# Designing a nanobody against a bacterial N-acetyltransferase domain

The target is an N-acetyltransferase domain-containing protein from Gammaproteobacteria: MKLFTAQLQDVQKILPLYLGYRAFYQVDESAEKAEKFLTERMRNHESVIYFVEKDGMPVGFAQLYPLFCSLEMKRIWLLYDLFVAPEARKEGVAQMLLARADQLATETDSAFIMLSTATDNVRAQALYEKEGYVRDTQFFVYNKMVS

The starting binder is a nanobody (VHH): EVQLVESGGGVVQPGGSLRLSCAASGFTSDFYFDHWVRQAPGKGPEWVSSISNSGDTRLYADSVKGRFTISRDNSKNTLYLQMNSLRPEDTALYYCARTEFERTRFFGPVIFNVYSSQGTLVTVSS

Backbone model:
Amino acid sequence: MKLFTAQLQDVQKILPLYLGYRAFYQVDESAEKAEKFLTERMRNHESVIYFVEKDGMPVGFAQLYPLFCSLEMKRIWLLYDLFVAPEARKEGVAQMLLARADQLATETDSAFIMLSTATDNVRAQALYEKEGYVRDTQFFVYNKMVS
Amino acid sequence: EVQLVESGGGVVQPGGSLRLSCAASGFTSDFYFDHWVRQAPGKGPEWVSSISNSGDTRLYADSVKGRFTISRDNSKNTLYLQMNSLRPEDTALYYCARTEFERTRFFGPVIFNVYSSQGTLVTVSS
């Protein structure tokens, strides 16, 4: 198992995993659009992707987006995507990716990392709490769809 | 029960061509990507190319783009790699792999598995 920071040349290698992840909600999304999205975010320094390989194949993937916290006047990171093959979970790949995200936050002098997970995803909740994440109970998140 | 079996390796001169095949059996999902990966002597594995089940999405490492073509024949459940303009640095053990996604319910986590074959040796030398 080896962890990599994705470069532009790695986008096509990780694309099958990213497309499979998206297919749950976006079955008809074109590979071309997904590739363009990942490439443009990386090229513009608007994302960071870590992936773990086993036998030359990606088995785990994490994508973070930079944000800022105004009250701390510091960088923060949104860990938007985290998914790992079942076999690779037994080998600690999810923990490897989370640890690398912690290192990214330290390297960038960031205030914290934020994420969201489904309310019924007890396994993910347990993993994040074990890794030091604390559920926010003081603020609601409101979303407005923009047409 | 699931099996990937590759063939078509051999010795070829620089500038030559070779076609690899990978037969798949025992798989039940129709939601997957197939891949070619290579490992040169003394080096780590290197991803080469990927193709979707439909064949509509085809992806390549920069090092092989324009020289290698991935394809599949779904009637034979077989994956191919056409390698043209071969170079000594293409010498490697080539194996195929499948990333198989479970068709999820409307709501639930995405589940996937990765399977690999044993490999076939390609040697490019004078």

The site combines a helical face of the target, running from Q12 to F24, with strands carrying M57, V59, F83 and V84. Much of this surface is nonpolar, with the target's P86, E87, R89 and R123 nearby. The nanobody meets it with both its framework and its complementarity-determining regions (CDRs).

All structures and binding outcomes here are computed predictions, and none comes from an experiment. Residues are numbered sequentially along each chain, not by an antibody scheme. Each mutant is compared with the parent sequence, meaning the best design up to that point.

## Aromatic residues in CDR1 and CDR3

Q: What does F33I, in the binder's CDR1, do?

A: Predicted affinity decreases sharply. F33 rests against the target's P16, and with isoleucine there the nanobody has no reliably modelled position. Flat aromatic rings pair well with proline, and a smaller, branched side chain probably cannot supply the same surface.

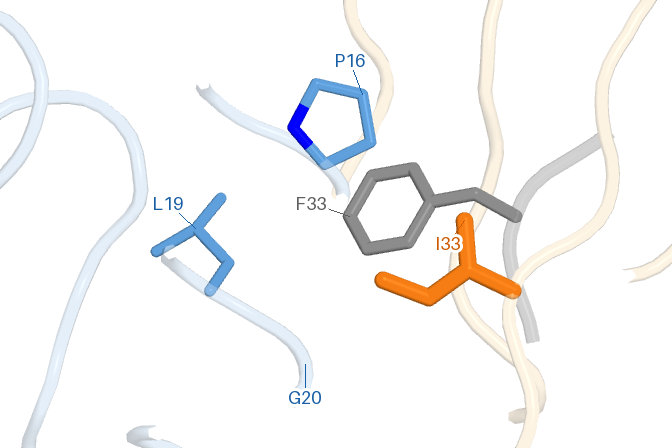
F33I is shown near target P16, L19 and G20, with the old side chain gray, the new one orange and the target's residues blue. Each close-up shows one of several predicted models, with close polar atoms joined by dashes; only those that persist from model to model count as bonds in the text.

Q: How does F101M, in CDR3, fare?

A: It is expected to reduce affinity greatly. F101 covers L17 and G20 on the target's helix, whereas the mutant cannot be placed with confidence. Glycine leaves a shallow spot on a helix, which a rigid ring may fill better than flexible methionine.

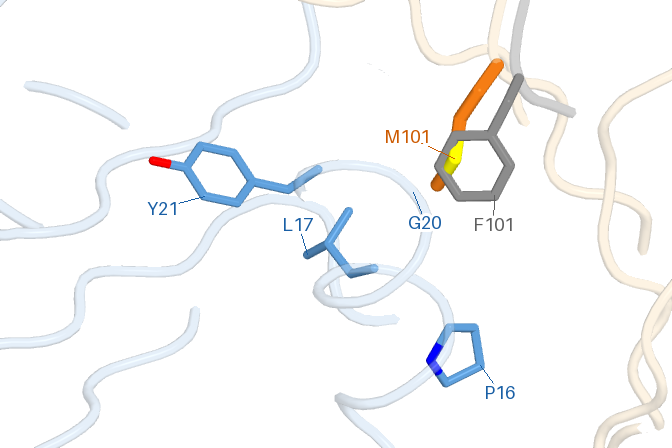
F101M is shown with target P16, L17, G20 and Y21.

Q: What happens with F33W + N113E?

A: Predicted affinity stays about level, and neither edit is kept. W33 retains target P16 and reaches L19, consistent with a preference for an aromatic ring, while binder F31 gains target F24. In CDR3, N113 only grazes target E87; E113 leans on P86 but brings a like charge close to E87. Added packing and repulsion may cancel, though the edits are not tested separately.

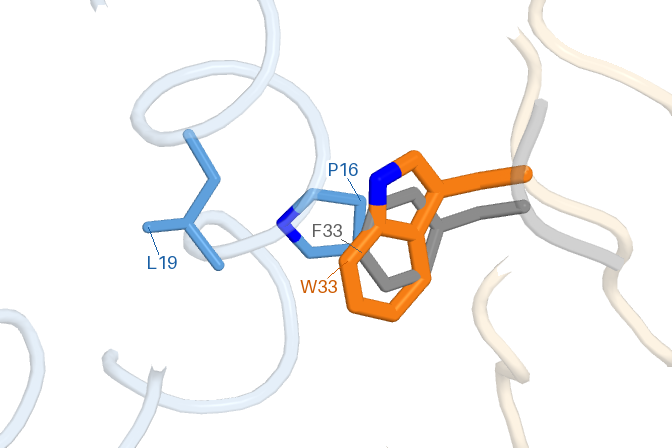
F33W is shown beside target P16 and L19.

## CDR3 between the target's helices and strands

Q: What is the effect of V110E?

A: Affinity is expected to remain much the same, so the parent sequence stands. V110 contacts the target's Y21 and F24, and glutamate exchanges that packing for a salt bridge to R89. The trade appears roughly even.

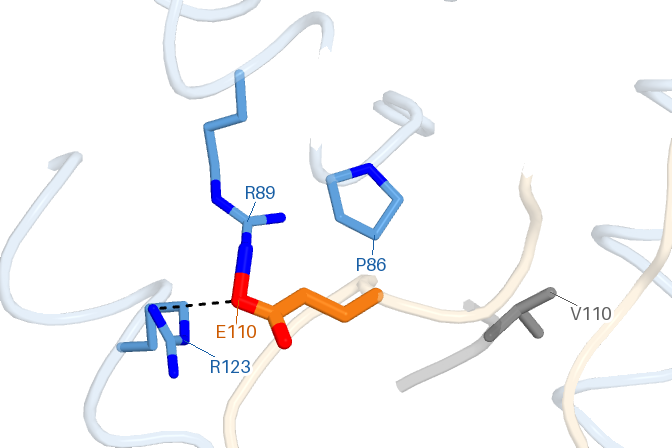
V110E is shown near target P86, R89 and R123, with the old binder overlaid on the new pose.

Q: And F112E, further along the loop?

A: Predicted affinity decreases steeply. F112 sits among the target's L17, V59, F83, V84 and A85, and the mutant yields no dependable complex. The likely cause is that glutamate gives up the ring's packing and brings a charge into a hydrophobic pocket.

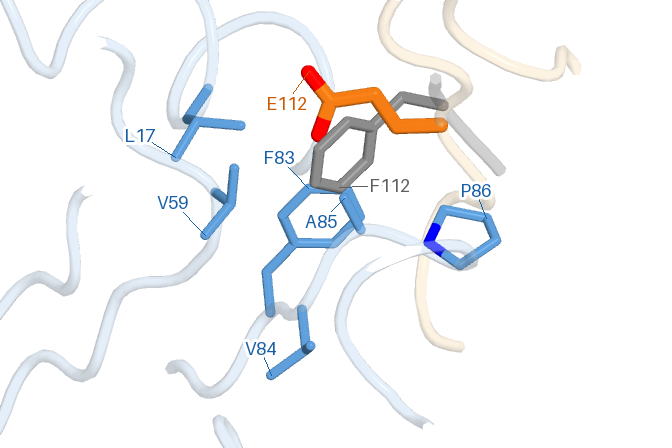
F112E is shown among target L17, V59, F83, V84, A85 and P86.

Q: What about I111E, between those positions?

A: This edit is expected to enhance affinity greatly, and it enters the parent sequence. I111 lies against target P86. Glutamate preserves that contact and adds a salt bridge to R89. Its methylene groups probably serve the proline while its charged tip reaches the arginine, so little is sacrificed.

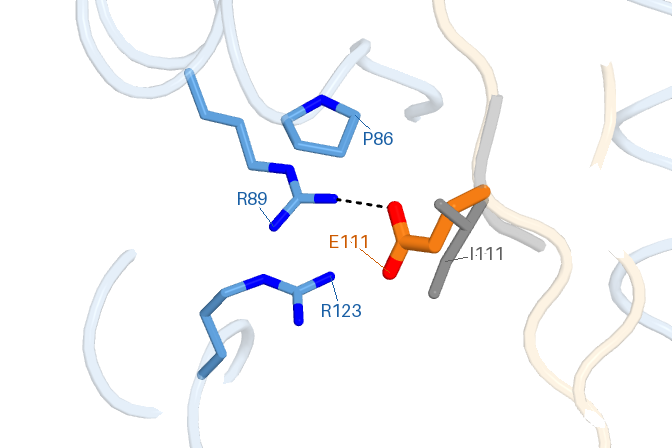
I111E is shown with target P86, R89 and R123.

Q: Does G108K make a difference?

A: Predicted affinity hardly moves, and glycine stays. G108 just brushes target F24, while lysine finds no lasting partner and may simply face solvent. Binder E111 also loses its contact with target P86, at no evident cost.

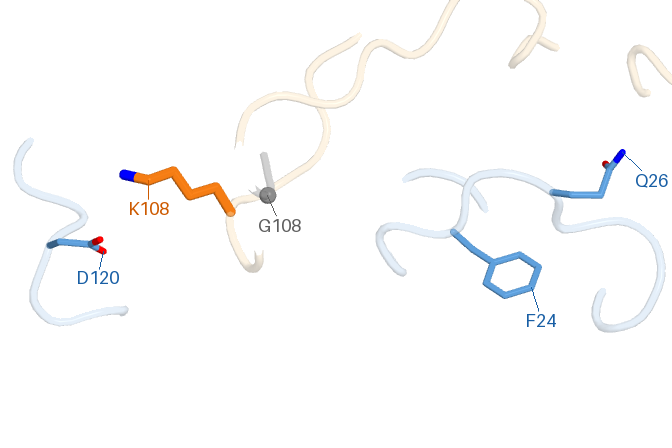
G108K is shown near target F24, Q26 and D120.

Q: How does V110P compare with the parent sequence?

A: Predicted affinity increases, and the edit is carried forward. Valine and proline both lie against target F24, so the contacts do not explain the gain. Proline restricts the backbone and may hold CDR3 in a suitable shape.

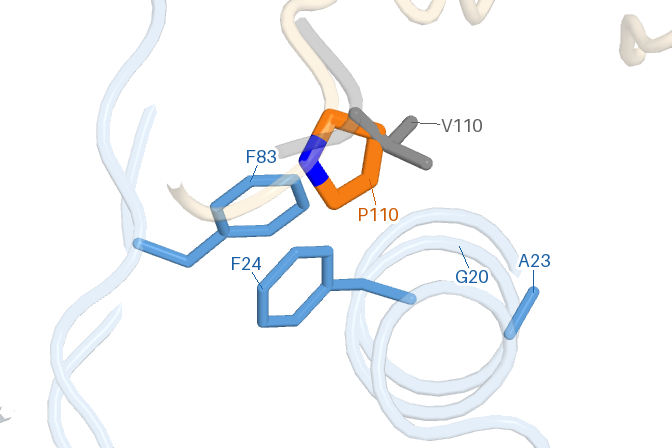
V110P is shown with target G20, A23, F24 and F83.

## The helical face and the arginine edge

Q: What follows from F31I + S50V, in CDR1 and at the start of CDR2?

A: A large decrease in predicted affinity follows. F31 lies across the target's G20 and A23, and S50 makes only glancing contact with P16. The mutant has no convincing modelled placement. Losing the ring or crowding position 50 could each be responsible.

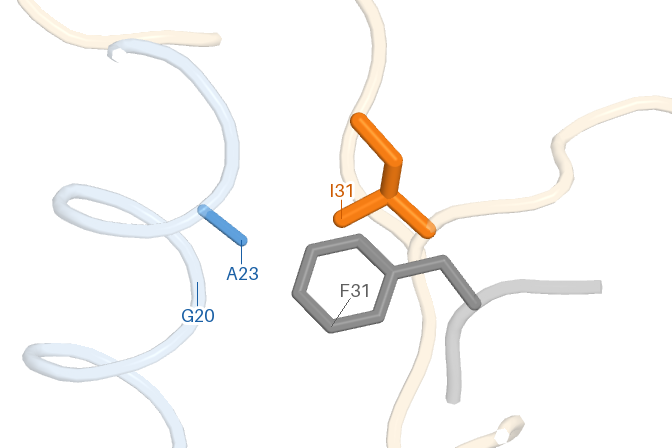
F31I is shown beside target G20 and A23.

Q: What does shortening a CDR3 side chain with E111D do?

A: It is expected to reduce affinity, so glutamate remains. In the current parent sequence, E111 touches target P86 and forms salt bridges with R89 and R123. Aspartate keeps P86 and R89 but loses R123, plausibly for lack of reach. Binder P109 also comes away from target F24.

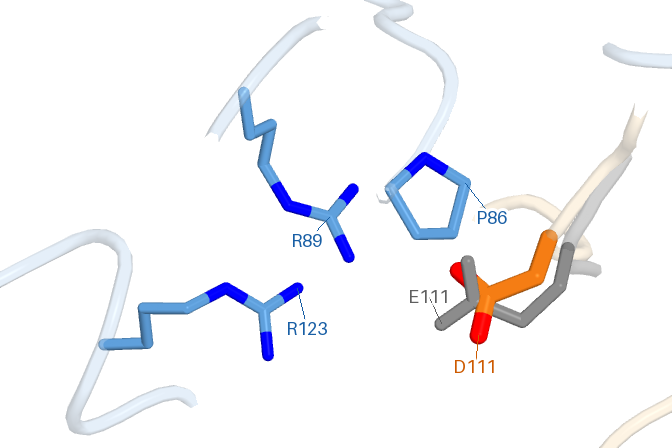
E111D is shown with target P86, R89 and R123.

Q: How does S50A + L59D, on either side of the CDR2 loop, turn out?

A: Predicted affinity decreases greatly. L59 nestles against the target's Q12, L15 and P16, S50 skims P16, and the mutant's complex is too uncertain to interpret. Placing aspartate on a largely nonpolar patch seems the likelier problem, but this pair cannot establish that.

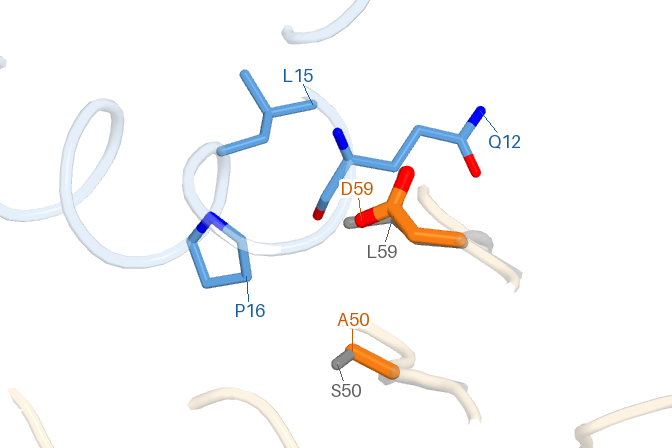
S50A + L59D is shown near target Q12, L15 and P16.

Q: And S50G on its own?

A: Predicted affinity is essentially unchanged, and the edit is not kept. The faint contact with target P16 disappears, and binder P109 shifts from target F24 to F83. The serine side chain appears to contribute little.

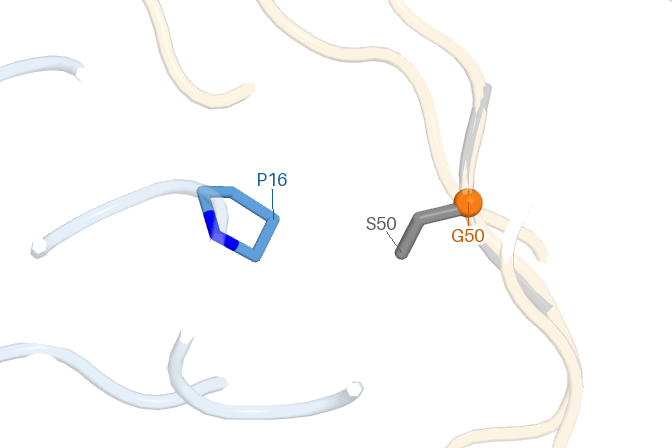
S50G is shown beside target P16.

Q: What comes of F31Y + F107T?

A: The pair is expected to enhance affinity, and both edits join the parent sequence. Y31 keeps the ring's packing on target G20 and A23 and adds a hydrogen bond to the backbone of L19. CDR3 position 107 scarcely meets target D120 before or after, and binder P109 loses target F24. The hydrogen bond is a plausible source of the gain, though neither edit is isolated.

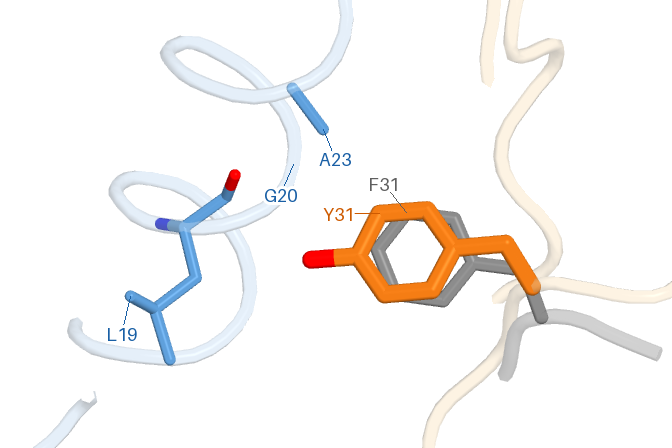
F31Y is shown with target L19, G20 and A23.

## CDR3 and the nonpolar surfaces of the site

Q: What does F106D, in the middle of CDR3, do?

A: Predicted affinity increases, and D106 is adopted. Neither residue holds a steady contact with the target, so the interface offers no direct explanation. Aspartate may suit a position facing water, or favor a useful loop shape.

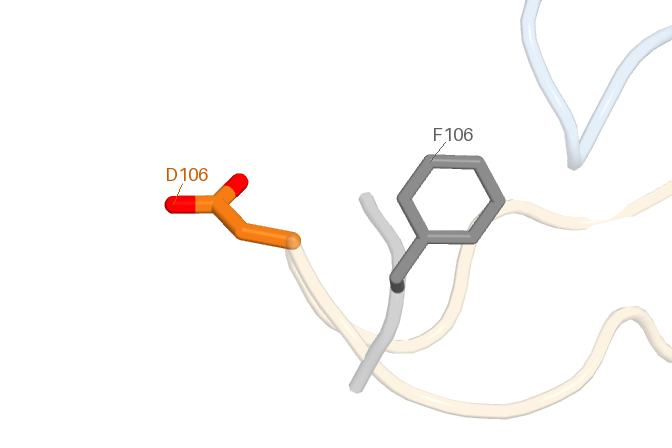
F106D is shown with the old binder overlaid on the new pose and no target residue close enough to draw.

Q: What happens when F112R introduces a positive charge?

A: It is expected to reduce affinity severely. Packing against target L17, V59, F83, V84 and A85 gives way to a hydrogen bond with the backbone of P58. Elsewhere, binder P45, A97 and E111 lose target G56, M57 and R89, respectively, and a new salt bridge from binder R103 to target E29 does not compensate. Taken with F112E, this suggests that the pocket disfavors either charge.

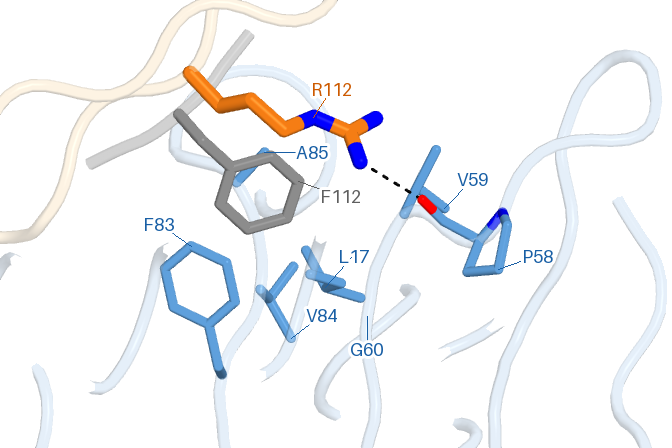
F112R is shown among target L17, P58, V59, G60, F83, V84 and A85.

Q: How does L59N + P110M fare?

A: Predicted affinity decreases sharply. N59 keeps target Q12 but loses L15 and P16, while M110 retains F24 and F83 and adds A23. The cost could come from the lost leucine packing, the loss of proline's rigidity, or both.

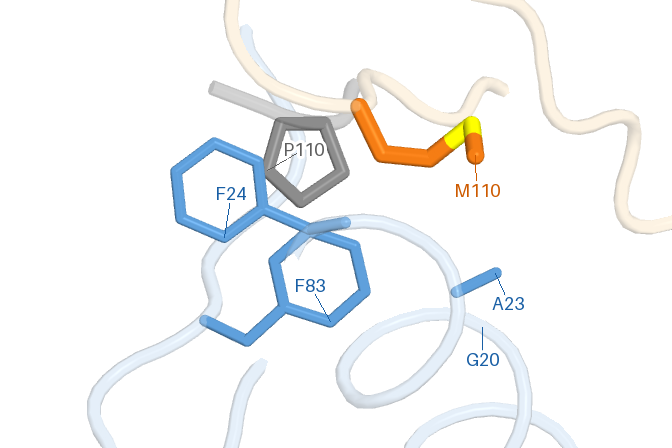
P110M is shown with target G20, A23, F24 and F83.

Q: What about F112L, which exchanges one nonpolar side chain for another?

A: It is expected to reduce affinity by a wide margin, and phenylalanine stays. Leucine still meets target L17, F83 and A85 but no longer reaches V59 or V84. Being hydrophobic seems insufficient here without the size and shape of the ring.

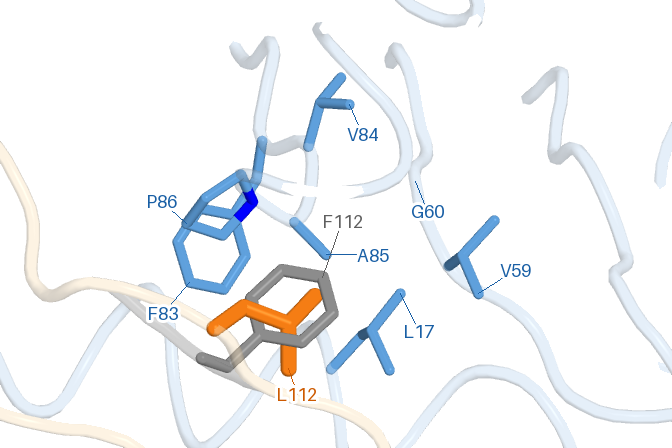
F112L is shown among target L17, V59, G60, F83, V84, A85 and P86.

## The whole interface

The best design carries F31Y + F106D + F107T + V110P + I111E: EVQLVESGGGVVQPGGSLRLSCAASGFTSDYYFDHWVRQAPGKGPEWVSSISNSGDTRLYADSVKGRFTISRDNSKNTLYLQMNSLRPEDTALYYCARTEFERTRDTGPPEFNVYSSQGTLVTVSS

Its interface is modelled with confidence, and its predicted affinity is far higher than that of the starting nanobody.

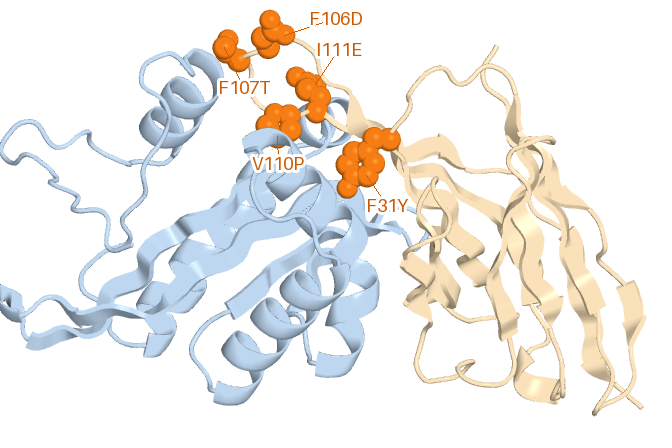
The whole final complex is shown with the target pale blue, the binder pale orange and the side chains that differ from the start as orange spheres.

The predictions favor aromatic rings on this target's nonpolar surfaces. Binder F112 fills the pocket lined by target L17, V59, F83, V84 and A85, and F101 covers L17, G20 and F83. Position 33 appears to need a ring against target P16. Tyrosine suits position 31, over target G20 and A23, although its hydrogen bond to L19 does not persist in the final model. Leucine looks preferable at binder position 59, on evidence from paired edits only.

At the arginine edge, the predictions favor glutamate at binder position 111, where it both rests on target P86 and pairs with R89. They also favor proline at 110, against target F24 and F83, and aspartate over phenylalanine at 106, away from direct contact. Binder H35, V37, A97 and V114 surround target M57, and W47 meets Q12 and K13, but these positions are untested.

The changes to avoid, by these predictions, are a charge or a smaller side chain at 112, loss of the ring at 33 or 101, a shorter acid at 111 and, probably, a small polar residue at 59.